# Mutating an antibody Fv against a DUF732 protein

The target is a DUF732 domain-containing protein from Synechococcales: MRCLPFSILLSTSASFAQSSLLESVKRNPAEARILCAQFKSMNNNGQSALSPQAIKQLANQRNLSMNNSEILTTYVIGLHCPDVR

The starting Fv, with VH and VL each numbered sequentially: VH: DVQLQESGPSLVKPSQTLSLTCSVTGDSIRRGLWSWIRKFPGNRLEYMGYVFLNGDTDYNPSLKSRISITRDTSKNQYYLDLNSVTTEDTATYYCANDGLDYWGQGTLVTVSA VL: DIVLTQSPATLSVTPGNSVSLSCRASQSIFNYLHWYQQKSHESPRLLIKFASTLASGIPSRFSGSGSGTDFTLSINSVETEDFGMYFCQQNFDALFTFGGGTKLEIK

Here is the predicted structure of the unmutated complex.
């Protein structure tokens, strides 16, 4: 069975998820700034917020893939708290 | 020690594309937010936009139809393309890191026939 | 867009006197407000982070205060090297904006 509407599968998967995550950070700066406080607390305890361990911790806390956790961390830091390590 | 340096032409004709390169040393541009800012005659600063993780970008709405910011992580460089320039685009162009605490020296670009 | 309005546009001061520069935001930006100095023929120099935190290497005669919508940069005992432009900048939302600047000049 050959279907011409092949574009439906392509338009709903990867592009949608990444756009939604960035737009979520941009639309909810209060939540992003709460994450900044968490990352700064990690730094005050001598821990990186960008380490694989920190990315995994956030992934578990927010029910995210490792990739999306890294993307979220990077967006939040770059936009609001670039002094985080 | 992060260092940024702008390079490109200092004179561009109206209707052409202004193209600049920012070369970064001392940090990787793979992560973080890498910005372009310009200063007009009369000392007004305008944030132009940034390139981000996976090449994601966001632009000042006043420039959105004309601006493109791209990167080459293998060269640790990122780029500004501003299309269809006019004399109103004459400015000193700066690249800067996230946090805007490290800036390049700036490059004056004059748009003139 | 978050609009930052700086006043006065120009501030004339005799060296040795103290001054305050104002930045007002069009909405609350909490402490997500930063101050820059730009002297002639130089790149902008970060002075104050997050409303009140002195940036590395900045003299203690500079200080910042305020939160929400009203912010102040203070220079205690202005020195001749302090003349130039001063800008505020916000990163409260994703589109960063700068104030229009205050020119600090000799009286």
């Amino acid at each position: 069975m050959r279907c011409l509407p092949f574009s439906i599968l392509l338009s709903t998967s990867a592009s949608f998820a990444q756009s939604s995550l960035l737009e979520s950070v941009k639309r909810n700066p209060a939540e992003a700034r709460i994450l900044c406080a968490q990352f700064k607390s990690m730094n005050n305890n001598g821990q990186s917020a960008l380490s694989p361990q920190a990315i995994k911790q956030l992934a578990n806390q927010r029910n995210l893939s490792m990739n999306n956790s890294e993307i979220l961390t990077t967006y939040v830091i770059g936009l609001h708290c670039p002094d985080v390590r | 020690d992060v260092q940024l340096q702008e390079s490109g032409p200092s004179l561009v004709k109206p209707s052409q594309t202004l193209s600049l390169t920012c070369s970064v040393t001392g940090d990787s541009i793979r992560r973080g937010l890498w910005s372009w800012i310009r200063k007009f005659p009369g000392n007004r600063l305008e944030y132009m936009g940034y390139v981000f993780l996976n090449g994601d970008t966001d632009y000042n709405p006043s420039l959105k139809s004309r601006i493109s910011i791209t990167r080459d992580t293998s060269k640790n460089q990122y780029y500004l393309d501003l299309n269809s320039v006019t004399t109103e685009d004459t400015a000193t162009y700066y690249c800067a890191n996230d946090g805007l605490d490290y800036w390049g020296q700036g490059t004056l670009v004059t748009v003139s026939a | 867009d978050i609009v930052l309005t700086q006043s006065p546009a120009t501030l004339s001061v005799t060296p040795g006197n103290s001054v305050s520069l104002s930045c007002r935001a069009s909405q609350s930006i909490f402490n997500y407000l930063h101050w820059y100095q730009q002297k002639s023929h130089e790149s902008p120099r970060l002075l104050i982070k997050f409303a009140s935190t002195l940036a590395s290497g900045i003299p203690s005669r500079f200080s910042g205060s305020g939160s929400g919508t009203d912010f102040t940069l203070s220079i205690n005992s202005v020195e001749t090297e302090d003349f130039g432009m001063y800008f505020c900048q916000q990163n409260f939302d994703a589109l960063f904006t700068f104030g229009g600047g205050t020119k600090l000049e000799i009286k």

All structures and binding changes described here are computational predictions, not experimental observations.

## VH D98F + VL F50P

Compared with the starting Fv, our first parent, VH D98F + VL F50P is predicted to bind far worse. VH Asp98 grazes target Gly78 and Pro82, while VL Phe50 skims target Lys40, His80, Cys81 and Asp83. The variant cannot be placed reliably, so crowding by phenylalanine or distortion of CDR-L2 by proline is conjecture.

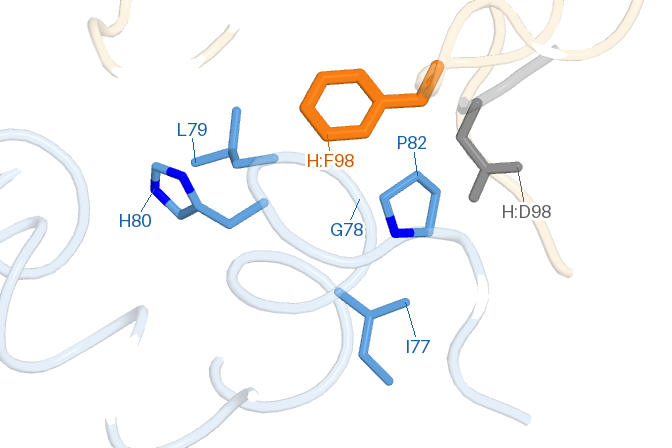
VH D98F on the parent's pose near target Gly78 and Pro82, with the old side chain gray, the new one orange and target residues blue. Only one of the repeated predictions is pictured each time, with dashes for its possible hydrogen bonds; only those that persist from model to model count as bonds in the text.

## VH R31Q + VH D56Y + VL F96Y

For VH R31Q + VH D56Y + VL F96Y, the prediction is greatly weakened binding, with no dependable pose. VH Asp56 has no steady contact to lose. Glutamine, however, cannot keep VH Arg31's salt bridge to target Glu70, and VL Tyr96 adds a hydroxyl where phenylalanine meets target Leu79. Either could hurt.

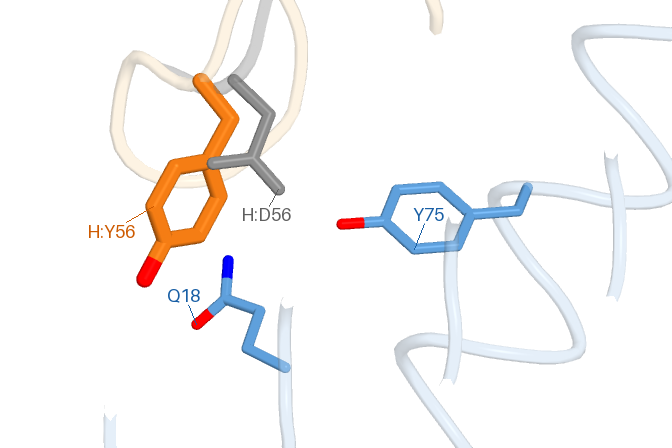
VH D56Y overlaid on the parent's pose, with target Gln18 and Tyr75.

## VH D98L + VL Y32F + VL F92Y

VH D98L + VL Y32F + VL F92Y is expected to leave the Fv much less able to bind. Both VL rings lie against target Arg33 in the parent, and both stay aromatic. Losing the VH carboxylate near target Gly78 is chemically more drastic, but no trustworthy structure settles the cause.

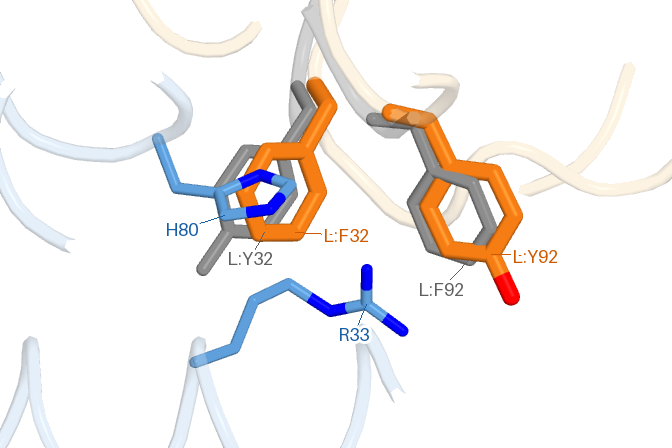
VL Y32F + VL F92Y on the parent's pose, beside target Arg33 and His80.

## VH L33K + VH L53I + VL F92V

With VH L33K + VH L53I + VL F92V, the modelled Fv binds far less readily, and its placement is uncertain. Lysine brings charge where VH Leu33 covers target Gly78 and Leu79, plausibly a poor match. The other mutations reshape the side chain against target Ile71 and remove a ring from target Arg33.

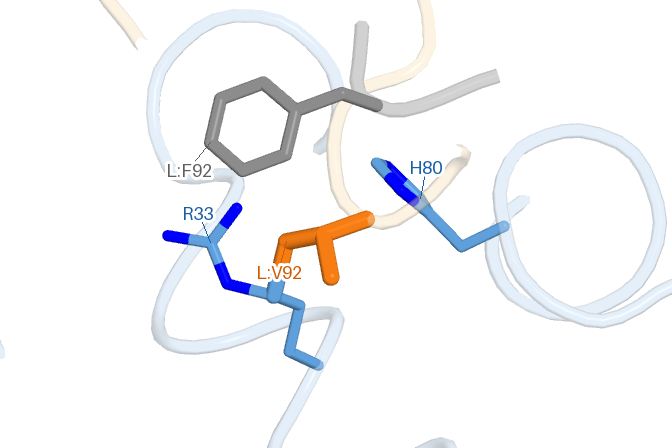
VL F92V with target Arg33 and His80.

## VH R31H + VH L33I + VH D58N

The predicted consequence of VH R31H + VH L33I + VH D58N is much worse binding, without a convincing pose. Histidine, shorter and mostly neutral, probably cannot replace arginine opposite target Glu70, and isoleucine's branching may fit target Gly78 and Leu79 poorly. VH Asp58 has no stable partner in this parent.

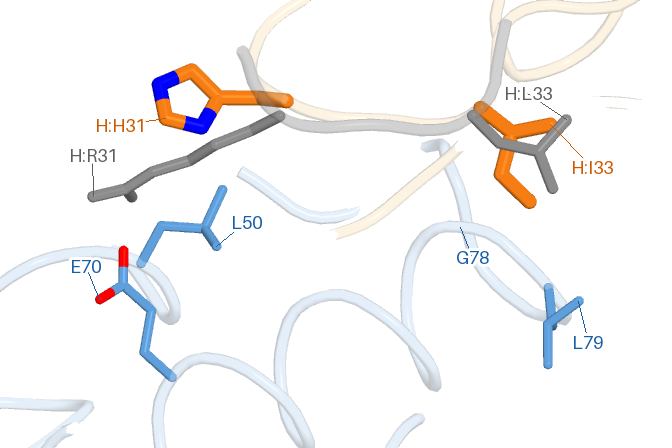
VH L33I + VH R31H on the parent's pose, with target Glu70, Gly78 and Leu79.

## VH D56I + VL F30Y + VL Y32F

Set against the parent, VH D56I + VL F30Y + VL Y32F is predicted to bind better, and it becomes the new parent. Two idle positions engage: VH Ile56 meets target Leu22, and VL Tyr30 lies against target Arg33. VL Phe32 still contacts target Arg33 and His80 without the hydroxyl.

Nearby, VH Arg30 gains a salt bridge to target Glu70, VH Tyr50 trades target Leu79 for packing and a hydrogen bond with Tyr75, and VL Phe92 releases target Arg33. The added packing plausibly helps, though no single mutation can take the credit.

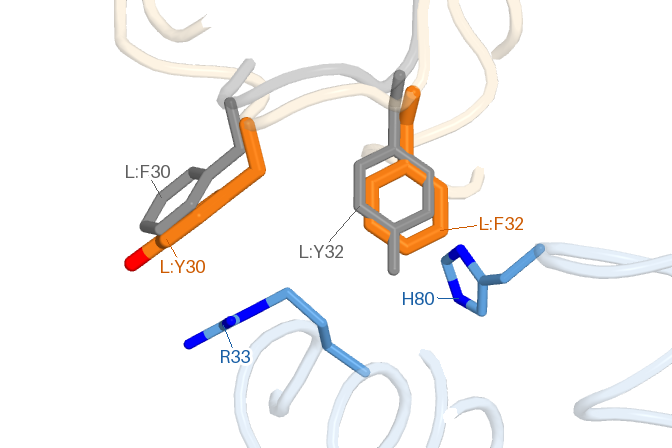
VL F30Y + VL Y32F beside target Arg33 and His80.

## VH I56R + VH D98L + VL F50L

For VH I56R + VH D98L + VL F50L, computed binding weakens sharply and no reliable complex emerges. Arginine puts charge into the new hydrophobic contact with target Leu22, while VL loses the ring resting on target His80, Cys81 and Asp83. Replacing VH Asp98 may also contribute.

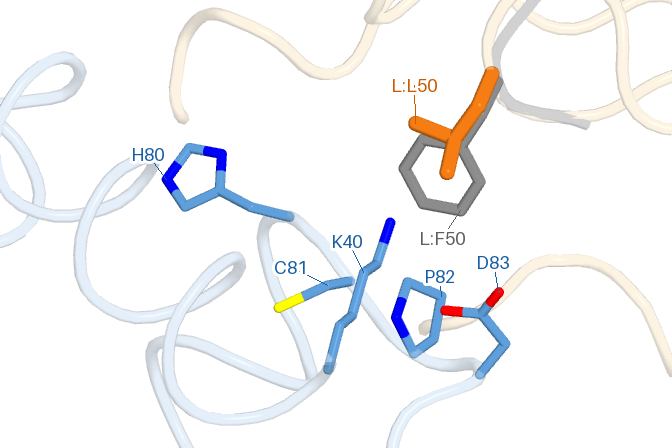
VL F50L on the parent's pose, near target His80, Cys81 and Asp83.

## VH L53Y + VL Y30F + VL F32Y

VH L53Y + VL Y30F + VL F32Y is expected to make a much poorer binder. It reverts both VL rings at target Arg33 and puts a bulkier residue against target Ile71. With the pose unresolved, crowding cannot be separated from the effect of moving the VL hydroxyl back.

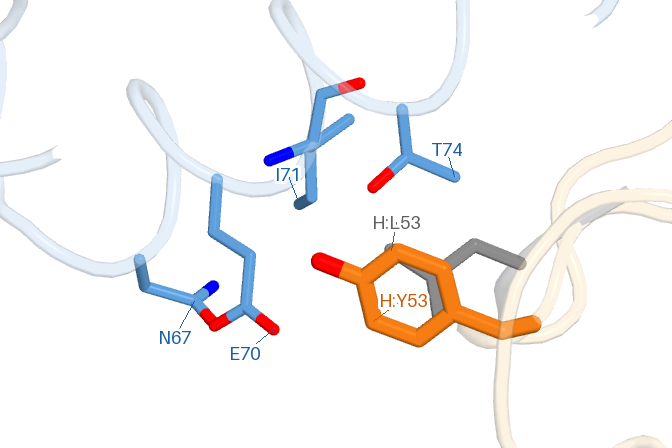
VH L53Y with target Glu70, Ile71 and Thr74.

## VH Y50D + VH F52Y + VL N91H

Carrying VH Y50D + VH F52Y + VL N91H, the Fv is predicted to bind far less readily, in no definite orientation. In the parent, both VH rings contact target Tyr75, and VL Asn91 hydrogen-bonds to the backbone of target Leu79 and His80. Aspartate removes one ring and histidine replaces the compact amide, so both anchors may suffer.

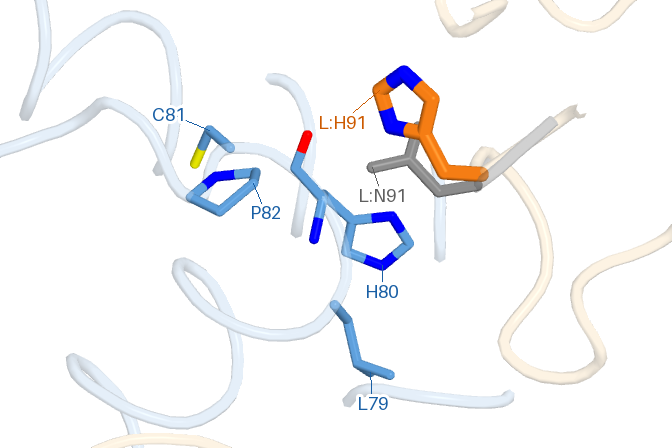
VL N91H overlaid on the parent's pose, with target Leu79 and His80.

## VH N54L + VL F92Y + VL A94S

With VH N54L + VL F92Y + VL A94S, predicted binding improves, and all three mutations carry forward. VL Tyr92 keeps the packing on target Pro29 and the backbone hydrogen bond to His80, and VL Ser94 meets target Lys26 as alanine did. VH Leu54 still only brushes target Gln18 and Ile71, now also skimming Thr12 to Ala14. VH Ile56 gains target Ala14, while VL Phe50 loses target Asp83. These small shifts do not clearly explain the gain.

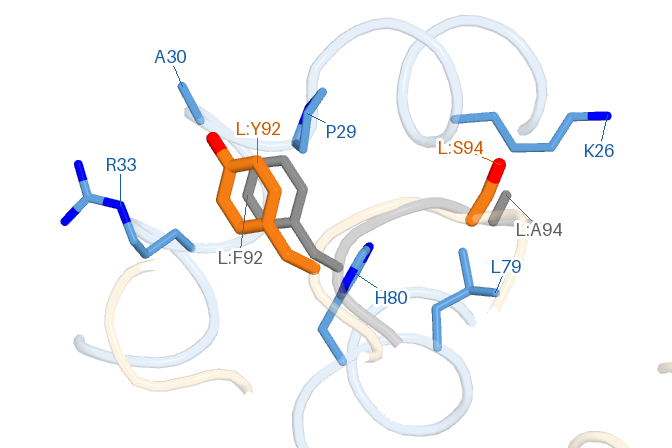
VL F92Y + VL A94S with target Lys26, Pro29, Arg33 and His80.

## VH L53T + VH L54I

Compared with the parent, VH L53T + VH L54I has roughly equivalent predicted binding and is not kept. VH Ile54 settles against target Gln18 and Ile71, but VH Thr53, like leucine, makes only glancing contact. VL Tyr92 also engages target Arg33, and VL Phe50 regains target Asp83. Extra contacts evidently need not mean a better design.

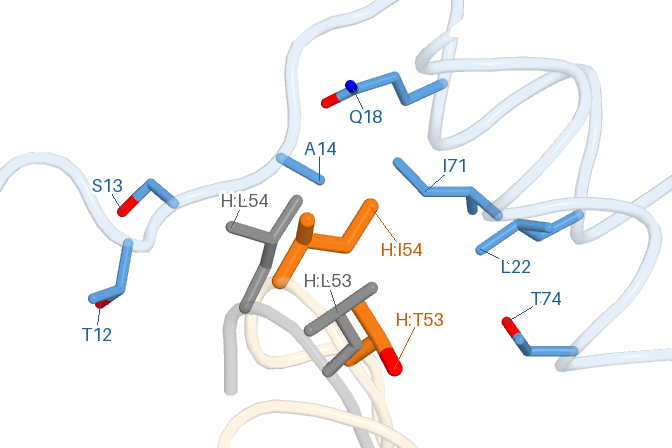
VH L53T + VH L54I with target Gln18, Ile71 and Thr74.

## VH Y50S + VL N91H + VL S94A

For VH Y50S + VL N91H + VL S94A, the prediction is much weaker binding and no secure pose. Serine is probably too small to replace VH Tyr50 against target Tyr75 and Leu79, and histidine again threatens VL Asn91's hydrogen bonds. VL Ala94 merely restores an earlier neighbour of target Lys26.

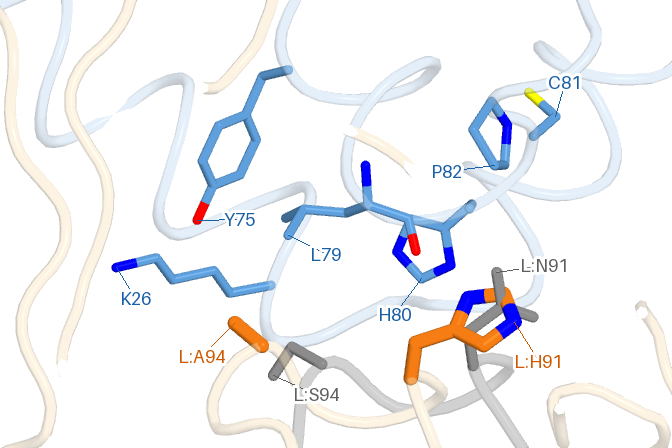
VL N91H + VL S94A with target Lys26, Leu79 and His80.

## VH L53R + VL D93T

VH L53R + VL D93T is expected to leave the Fv better able to bind, and becomes the parent. Where leucine hardly reached target Ile71, VH Arg53 packs against it, forms a salt bridge with target Glu70 and hydrogen-bonds to Thr74. Its aliphatic stem and charged tip seem well matched to this mixed helical surface.

VH Arg31 gives up its own bridge to target Glu70, and VL Tyr92 gains packing on target Arg33. VL Thr93 stays peripheral, near target Pro29 and His80, but may share the credit.

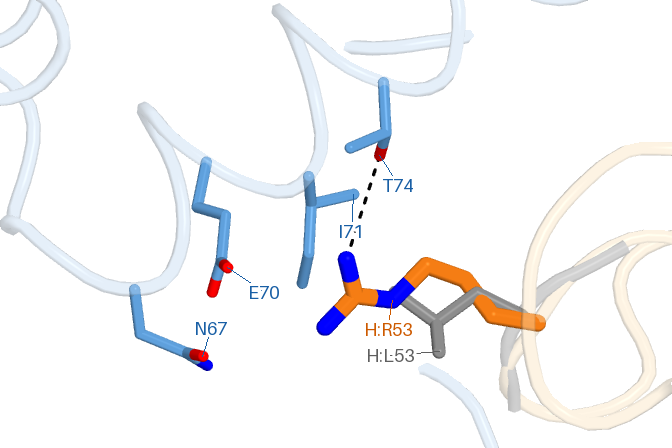
VH L53R with target Glu70, Ile71 and Thr74.

## VH Y50V + VL K49T + VL T93P

Given VH Y50V + VL K49T + VL T93P, the modelled Fv binds far less readily and cannot be positioned with confidence. Valine offers target Tyr75 neither ring nor hydroxyl. Threonine removes a framework charge near target Asp83, and proline could strain CDR-L3 where its backbone bonds to target His80.

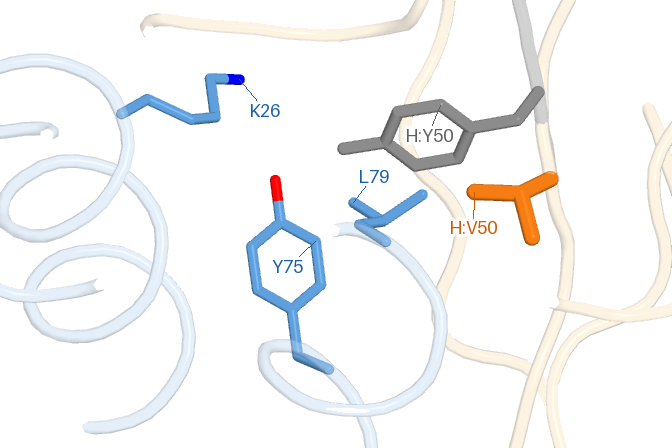
VH Y50V with target Lys26, Tyr75 and Leu79.

## VH Y50I + VH F52Y + VL F32Y

The computed effect of VH Y50I + VH F52Y + VL F32Y is far worse binding, so the parent stands. Isoleucine cannot keep the hydrogen bond to target Tyr75. The new hydroxyls may also disturb ring packing at target Thr74, Tyr75, Arg33 and His80, although no credible pose confirms this.

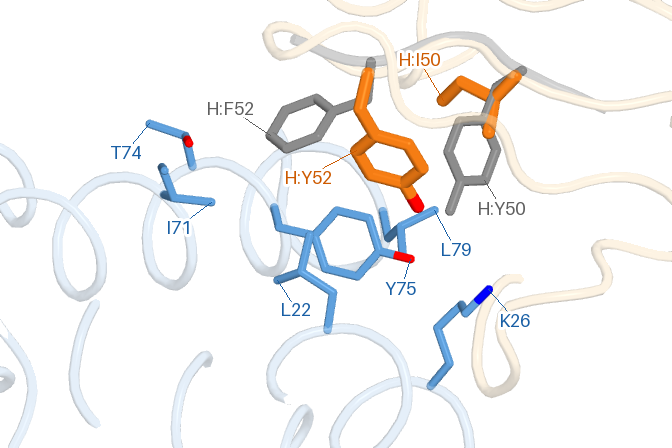
VH Y50I + VH F52Y on the parent's pose, with target Thr74, Tyr75 and Leu79.

## The best design and what the target wants

The best design carries VH L53R + N54L + D56I and VL F30Y + Y32F + F92Y + D93T + A94S. It is predicted to bind far better than the start, through a confidently modelled interface.

Its sequence: VH: DVQLQESGPSLVKPSQTLSLTCSVTGDSIRRGLWSWIRKFPGNRLEYMGYVFRLGITDYNPSLKSRISITRDTSKNQYYLDLNSVTTEDTATYYCANDGLDYWGQGTLVTVSA VL: DIVLTQSPATLSVTPGNSVSLSCRASQSIYNFLHWYQQKSHESPRLLIKFASTLASGIPSRFSGSGSGTDFTLSINSVETEDFGMYFCQQNYTSLFTFGGGTKLEIK

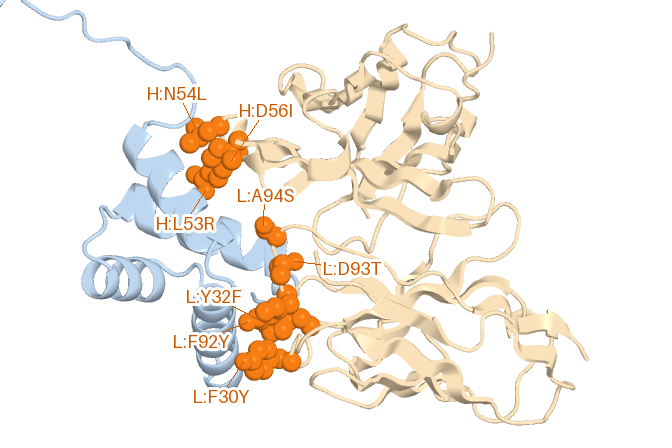
The final complex, with the target pale blue, the Fv pale orange and mutated side chains as orange spheres.

The predictions favor hydrophobic cover from target Thr74 to Leu79, supplied by VH Leu33, VH Tyr50, VH Phe52 and VL Phe96, with VH Tyr50 also hydrogen-bonding to target Tyr75. Alongside, the amide of VL Asn91 holds the target backbone at Leu79 and His80. Aromatic rings at VL 30, 32 and 92 surround target Arg33, and VL Phe50 rests on target Cys81.

Around this core, they favor arginine at VH 53 for target Glu70, an aliphatic residue at VH 56 for target Leu22, and an acid at VH 58 with a small residue at VL 94 for target Lys26.

They argue against replacing VH Tyr50 or VL Asn91, putting bulky hydrophobic residues at VH 98, or placing positive charge at VH 33 or 56. Each of these changes came with other mutations, so the individual warnings remain inferences.